Redesigning a minibinder for a probable salivary secreted peptide

The target was a probable salivary secreted peptide from Acalyptratae.

Target sequence: MRKILLLLCVLMGLSENVFVEPATIPESHNEVWGARGSGDVLIKREIVKETFKPLRVVSSDYEFRQKADSIVHPRTITQIVVTDIYTDGDGGYASLKSGGPGMDFAVIHLKSQRGHGYHFTIDFYGQ

Starting binder sequence: NPEEEEENKILPVIYEILKRMVPMIQRMLASGEYSRAQRRILRAILQRFQLGIITIKRLLAEP

Predicted structure:
Amino acid sequence: MRKILLLLCVLMGLSENVFVEPATIPESHNEVWGARGSGDVLIKREIVKETFKPLRVVSSDYEFRQKADSIVHPRTITQIVVTDIYTDGDGGYASLKSGGPGMDFAVIHLKSQRGHGYHFTIDFYGQ
Amino acid sequence: NPEEEEENKILPVIYEILKRMVPMIQRMLASGEYSRAQRRILRAILQRFQLGIITIKRLLAEP
Repeated sequence: MRKILLLLCVLMGLSENVFVEPATIPESHNEVWGARGSGDVLIKREIVKETFKPLRVVSSDYEFRQKADSIVHPRTITQIVVTDIYTDGDGGYASLKSGGPGMDFAVIHLKSQRGHGYHFTIDFYGQ
Repeated sequence: NPEEEEENKILPVIYEILKRMVPMIQRMLASGEYSRAQRRILRAILQRFQLGIITIKRLLAEP
């Protein structure tokens, strides 16, 4: 009964484990999806960058996938932290398209502002 | 402990349900068929289900 009660508290928002909110830096577009706990590890740090095109929006999808075989098991993603390197409001935007926390994969959509590129660091934490 | 054994049978079922629900909610959010207020609610539900999956996996790993 203890485990089911704990699960109900999480689903109802009554458990306040480690929450990492996006860093609040004026003019940066950060994102945080999920929450990590103690003992979670950094699975991967990725840098995603596109140069601007004059008068255009640039976009791409970044796919995070992990190998699975008889020896290596994919880790479950617990948190994804997107840090915008731009600090002047000209940075792009990141959205979680599929997968993410609770899964072993994620697809992140990255989109610039018109006439600007984007430059993000994406950290994947897991267990 | 019989109660713990019963939990260890039910938790995997809930886990599989949540893992199916997450991509359904993500498809709903991608569909463009919902208002801004409805999407906010869907994202809140999505977050709770994602944390639920992580929680169940940790609970099933406990000795």

Every structure here was predicted, and every binding outcome was computed from those structures rather than measured.

The variant with E7V and I14K scored far below the starting sequence. In the binder's first helix, Glu7 had hydrogen-bonded to the target backbone from Met1 through Ile4, and Ile14 had rested against target Leu7. Valine cannot make those bonds, and lysine brings charge to a nonpolar contact. Either could explain why the variant had no reliable placement.

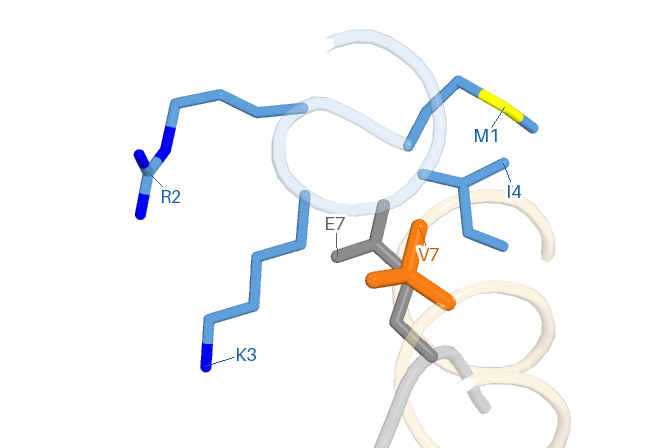
E7V on the earlier design's pose, with the old side chain gray, the new one orange, and target Met1 through Ile4 blue. Only one of the repeated predictions is pictured each time, with dashes for its possible hydrogen bonds; the text goes by what most predictions agree on, which may be fewer bonds.

I53M gave a predicted gain and became the parent sequence, the basis for further changes. Ile53, in the second helix, had touched target Gly102, and the longer, more flexible methionine also reached target Met103. That reach may have helped, as may a new hydrogen bond from binder Tyr15 to the Gly102 backbone. Binder Lys57 lost its hydrogen bond to target Thr76.

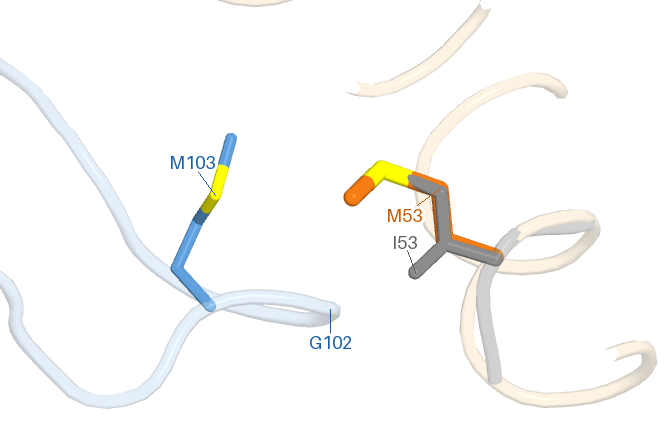
I53M beside target Gly102 and Met103.

With K9R, P23A and Q50L, computed binding went up, and all three were kept. Leu50 gave up glutamine's hydrogen bond to the target Gly99 backbone but stayed against target Pro101, whose ring suits a nonpolar neighbor. Binder Arg9 and Ala23 made no lasting contact. Elsewhere, binder Leu18, Gln26 and Gln47 gained contacts with target Leu11, Lys97 and Gly34, respectively. No single change could be credited.

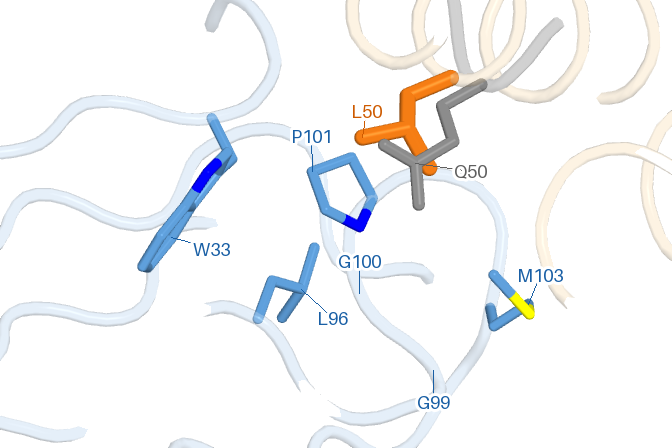
Q50L near target Trp33, Gly99 and Pro101.

P12A with L51I left predicted affinity about the same, so the parent sequence stayed. Binder position 12 made no steady contact either way, and Ile51 lay against target Gly34 and Ala35 as leucine had. This target loop apparently accepted either shape.

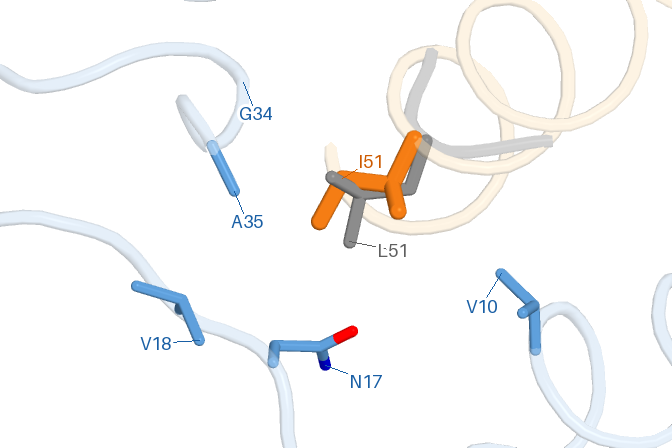
L51I near target Val10, Gly34 and Ala35.

Q26Y produced a large predicted loss and was dropped. Gln26, in the first helix, had lain along target Lys97 and Ser98 and hydrogen-bonded to the Gly99 backbone. With tyrosine, no dependable complex emerged. The bulky ring probably could not reproduce the fit and bonding of the slender amide.

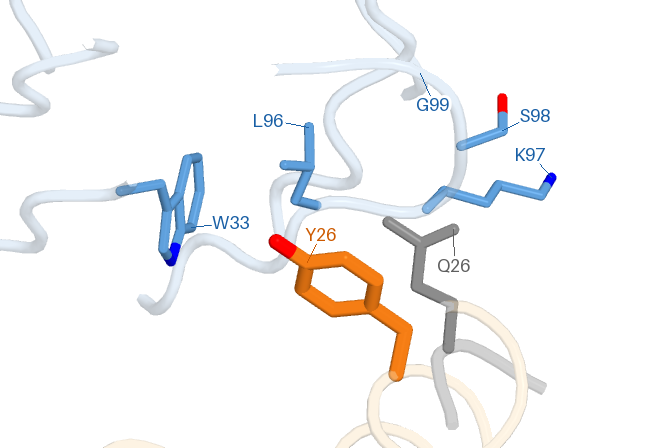
Q26Y beside target Lys97, Ser98 and Gly99.

After L11E, computed binding fell sharply, and the change was discarded. Binder Leu11 had nestled against Lys3 and Ile4 in the target's N-terminal helix. Glutamate might seem a good partner for Lys3, yet the binder's position became uncertain. Much of a lysine side chain is hydrocarbon, and this site likely needed nonpolar cover more than an opposite charge.

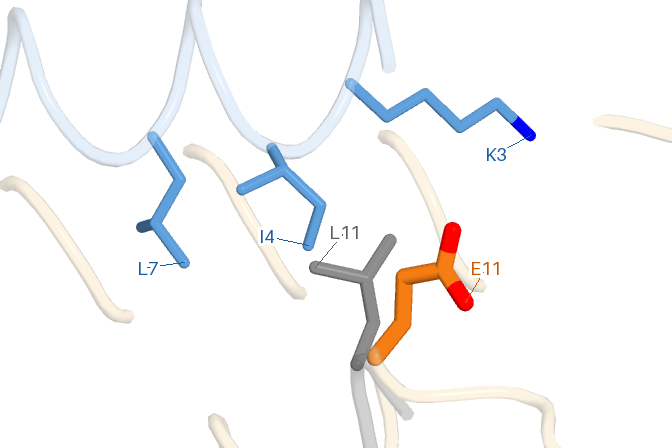
L11E on the earlier design's pose, with target Lys3, Ile4 and Leu7.

The variant carrying Q26K, G52F and I56V was expected to be a much weaker binder and was set aside. It had no trustworthy pose, which left several explanations open. Lysine replaced the glutamine that bonded to target Gly99, and valine shortened a side chain touching target Leu7. Phenylalanine may also have crowded target Leu7, Val10 and Leu11, which binder Gly52 had only grazed.

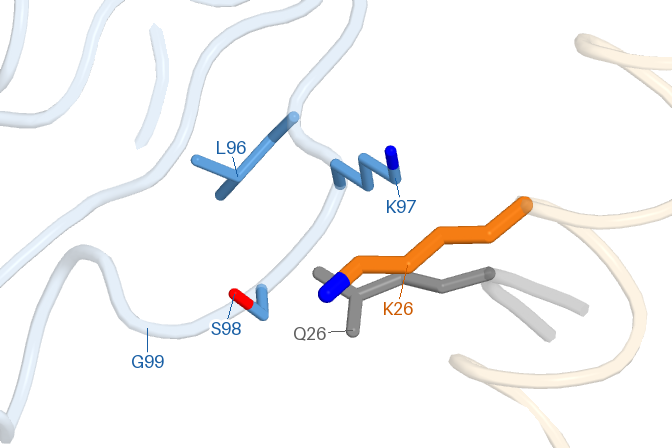
Q26K beside target Leu96 through Gly99.

V13K with I54V scored above the parent sequence and replaced it. Binder position 13 had no steady target contact before or after, while Val54 kept isoleucine's contacts with target Thr78 and Pro101. A smaller side chain may have fitted better, or lysine may have suited an exposed position, but the contacts did not explain the gain.

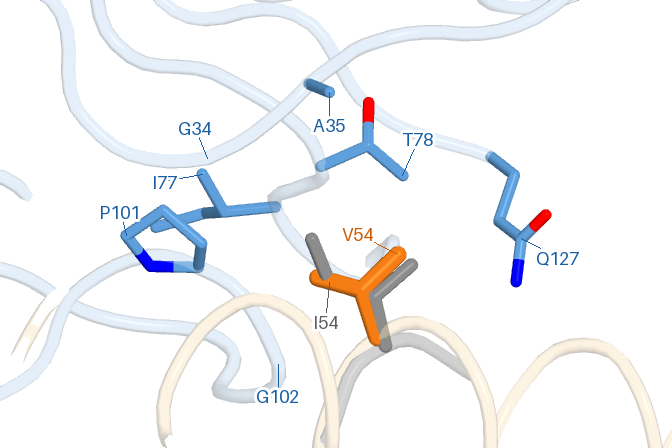
I54V near target Thr78, Pro101 and Gly102.

Predicted affinity was far lower with L51V and V54Q, and neither was kept. These neighbors on the second helix had covered target Gly34, Ala35, Thr78 and Pro101. Shortening one and making the other longer and polar plausibly spoiled that surface, though the modelled complex was too uncertain to show how.

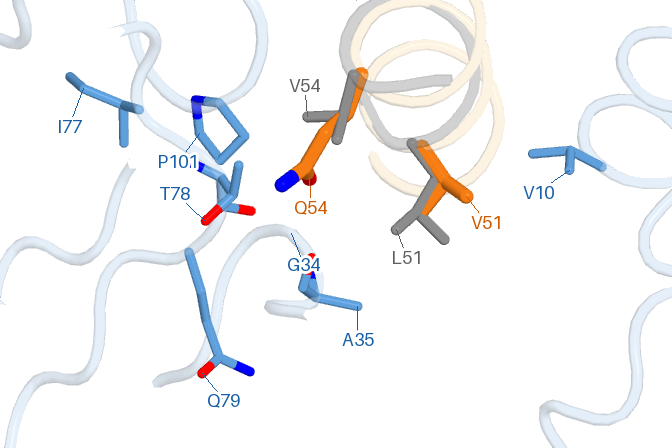
L51V and V54Q on the earlier design's pose, with target Gly34, Ala35, Thr78 and Pro101.

E3D with I10V scored level with the parent sequence, which was retained. The shorter binder Asp3 lost glutamate's hydrogen bond to the target Met1 backbone, and position 10 still only brushed target Ile4. Binder Arg48 gained a salt bridge to target Glu16, and binder Leu50 reached target Trp33. The lost bond was perhaps minor, or was offset by these additions.

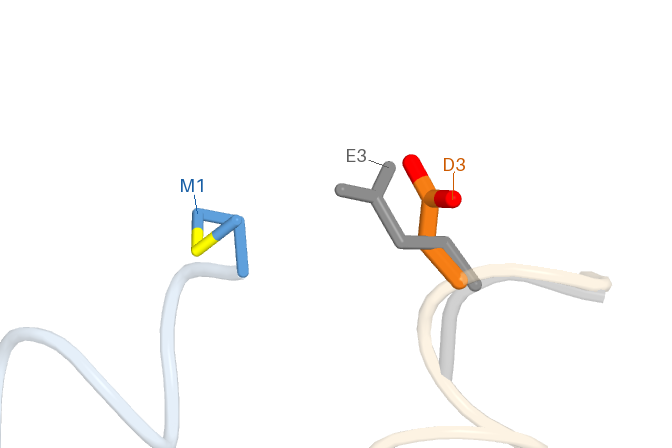
E3D beside target Met1.

Combining E7R and Q26Y brought a large predicted loss, and both were rejected. No convincing pose remained. The exposed backbone NH groups at the start of a helix favor an acceptor such as glutamate, so arginine was probably a poor match for the target's N-terminus. However, Q26Y alone had already caused a large loss, so the cost of E7R was unknown.

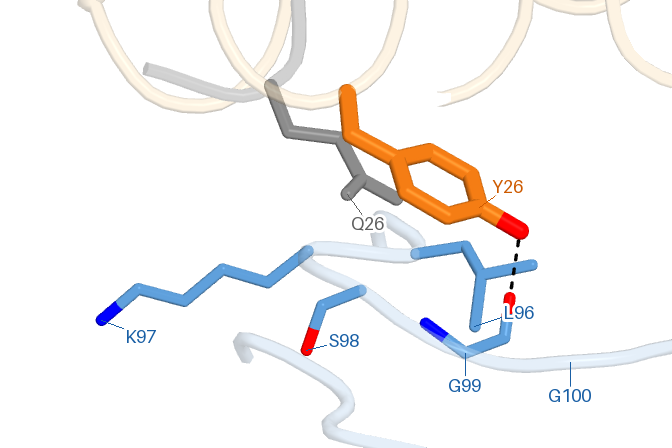
Q26Y near target Leu96 through Gly100.

With K19M and E62Q, computed binding was essentially unchanged, and the parent sequence stood. Binder Met19 leaned on target Met103 as lysine had. Gln62, in the binder's tail, lost the salt bridge to target Arg2, while binder Gln26 gained a hydrogen bond to the target Leu96 backbone. The salt bridge seemed dispensable in this setting.

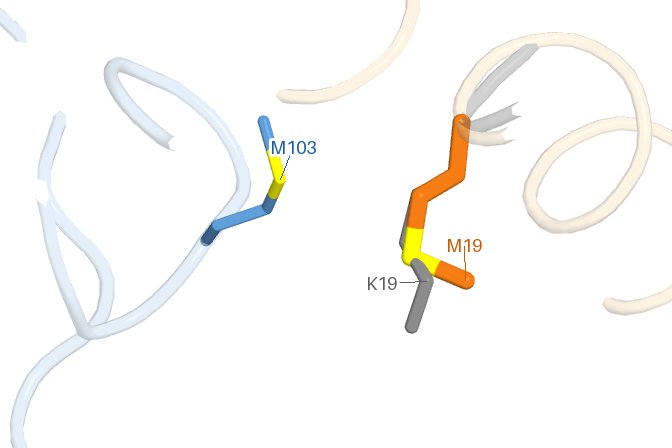
K19M beside target Met103.

Y15Q with F49V scored below the parent sequence and was not adopted. Binder Gln15 lost tyrosine's hydrogen bond to the target Gly102 backbone, possibly for lack of reach, while position 49 stayed at the fringe of target Leu11. Binder Glu4 and Asn8 also lost their hold on target Lys3. New contacts with target Val32, Trp33 and Leu96 evidently did not compensate.

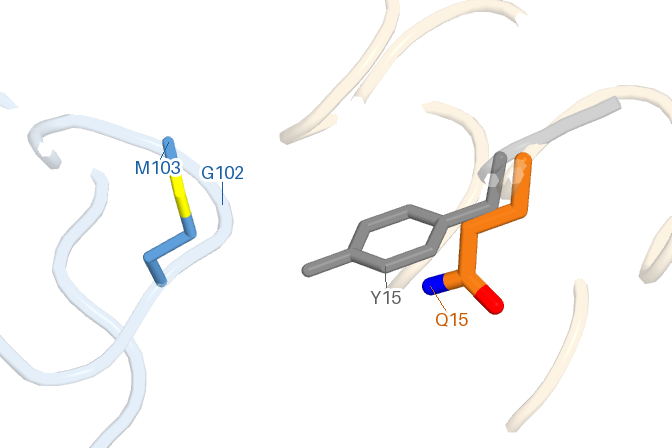
Y15Q near target Gly102 and Met103.

G52L and V54T sent computed binding far down, and both were dropped. The binder could no longer be placed reliably. Leucine, like phenylalanine before it, may have been too large where binder Gly52 faced target Leu7, Val10 and Leu11. Threonine kept roughly valine's shape but added a hydroxyl at the contact with target Thr78 and Pro101. Either could have been responsible.

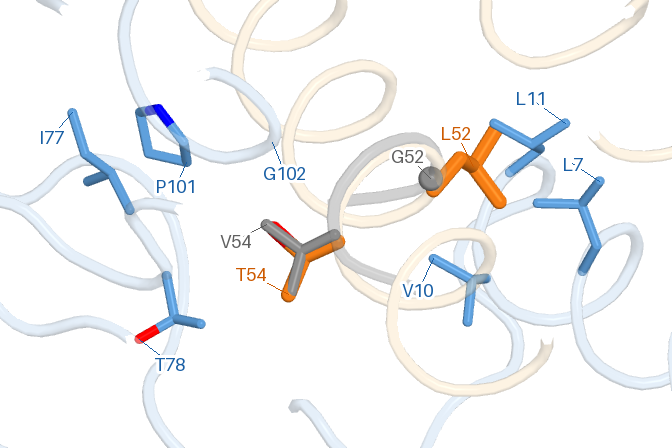
G52L and V54T on the earlier design's pose, with target Leu7, Val10, Leu11, Thr78 and Pro101.

I56Y lowered predicted affinity and was not kept. Binder Ile56 had sat against target Leu7, whereas tyrosine hardly touched it, and binder Glu4 and Asn8 lost their contacts with target Lys3. The flat ring, although larger, apparently fitted the target helix less well than a branched aliphatic side chain.

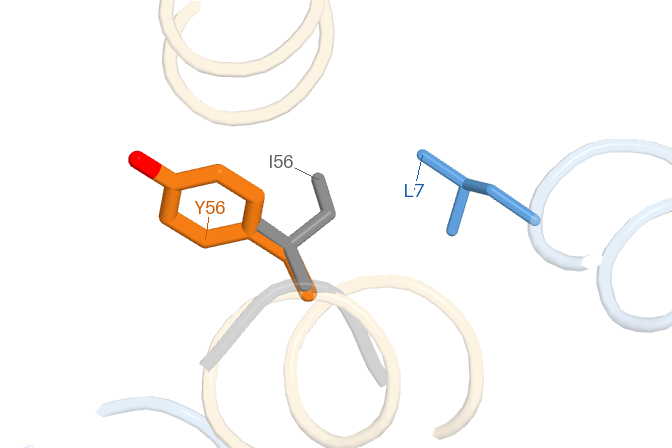
I56Y beside target Leu7.

The variant with R39E, L50Q and L51I scored far below the parent sequence and was discarded. Its pose was unresolved, and the earlier contacts did not explain so large a drop. Binder Arg39 had no steady target partner, Gln50 had been present at the start, and Ile51 had been tolerated alongside P12A. Restoring polarity beside target Pro101, reversing a charge, or the combination may have mattered.

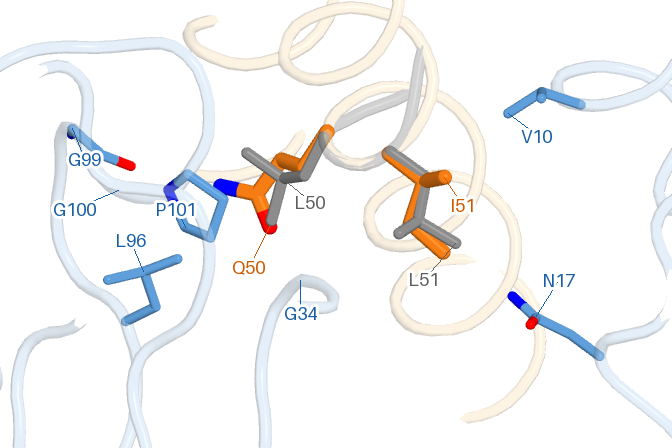
L50Q and L51I on the earlier design's pose, with target Gly34, Gly99 and Pro101.

With I56Q and K57E, the design was expected to be a far weaker binder, and the parent sequence remained. Binder Ile56 had met target Leu7, and binder Lys57 had lain against target Thr76. The variant gave no credible complex, perhaps because glutamine weakened the nonpolar contact, or because glutamate could not stand in for the long, positively charged lysine.

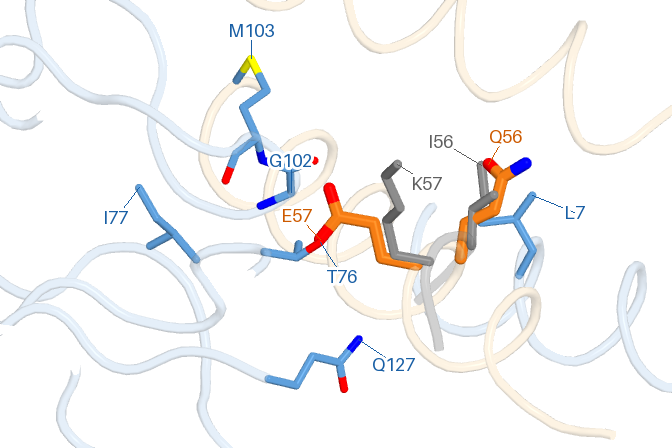
I56Q and K57E on the earlier design's pose, with target Leu7 and Thr76.

The best design overall carried K9R, V13K, P23A, Q50L, I53M and I54V. It scored far above the starting sequence, and its interface was predicted with confidence.

Final binder sequence: NPEEEEENRILPKIYEILKRMVAMIQRMLASGEYSRAQRRILRAILQRFLLGMVTIKRLLAEP

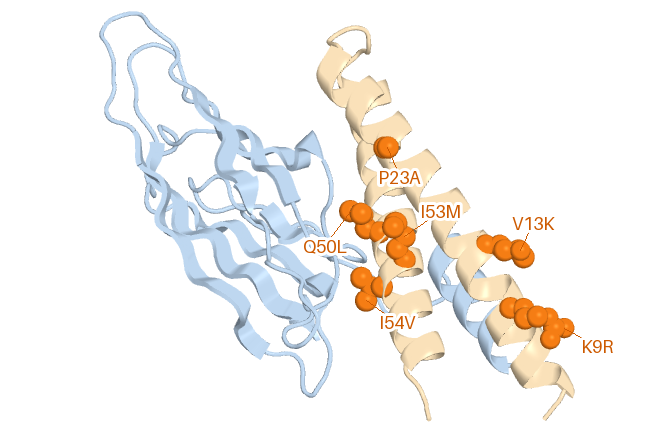
The whole final complex, with the target pale blue, the binder pale orange, and side chains that differ from the start as orange spheres.

Along the target's N-terminal helix, the predictions favored a binder with Glu7 accepting backbone hydrogen bonds and with aliphatic Leu11, Ile14 and Ile56 covering target Lys3, Ile4 and Leu7. Along the target stretch from Lys97 to Met103, they favored backbone hydrogen bonds from binder Gln26 and Tyr15, together with nonpolar Leu50, Met53 and Val54. Binder position 51 took leucine, or in one setting isoleucine, against target Gly34 and Ala35.

Single changes gave the clearest evidence: the predictions favored methionine at binder position 53 and disfavored glutamate at 11 and tyrosine at 26 or 56. Combined changes suggested, less firmly, keeping Glu7, Tyr15 and Lys57, and avoiding bulk at 52 and polar side chains at 14, 50, 54 and 56. Binder positions 3, 10, 12, 19 and 62 tolerated the substitutions tried with little effect on computed binding.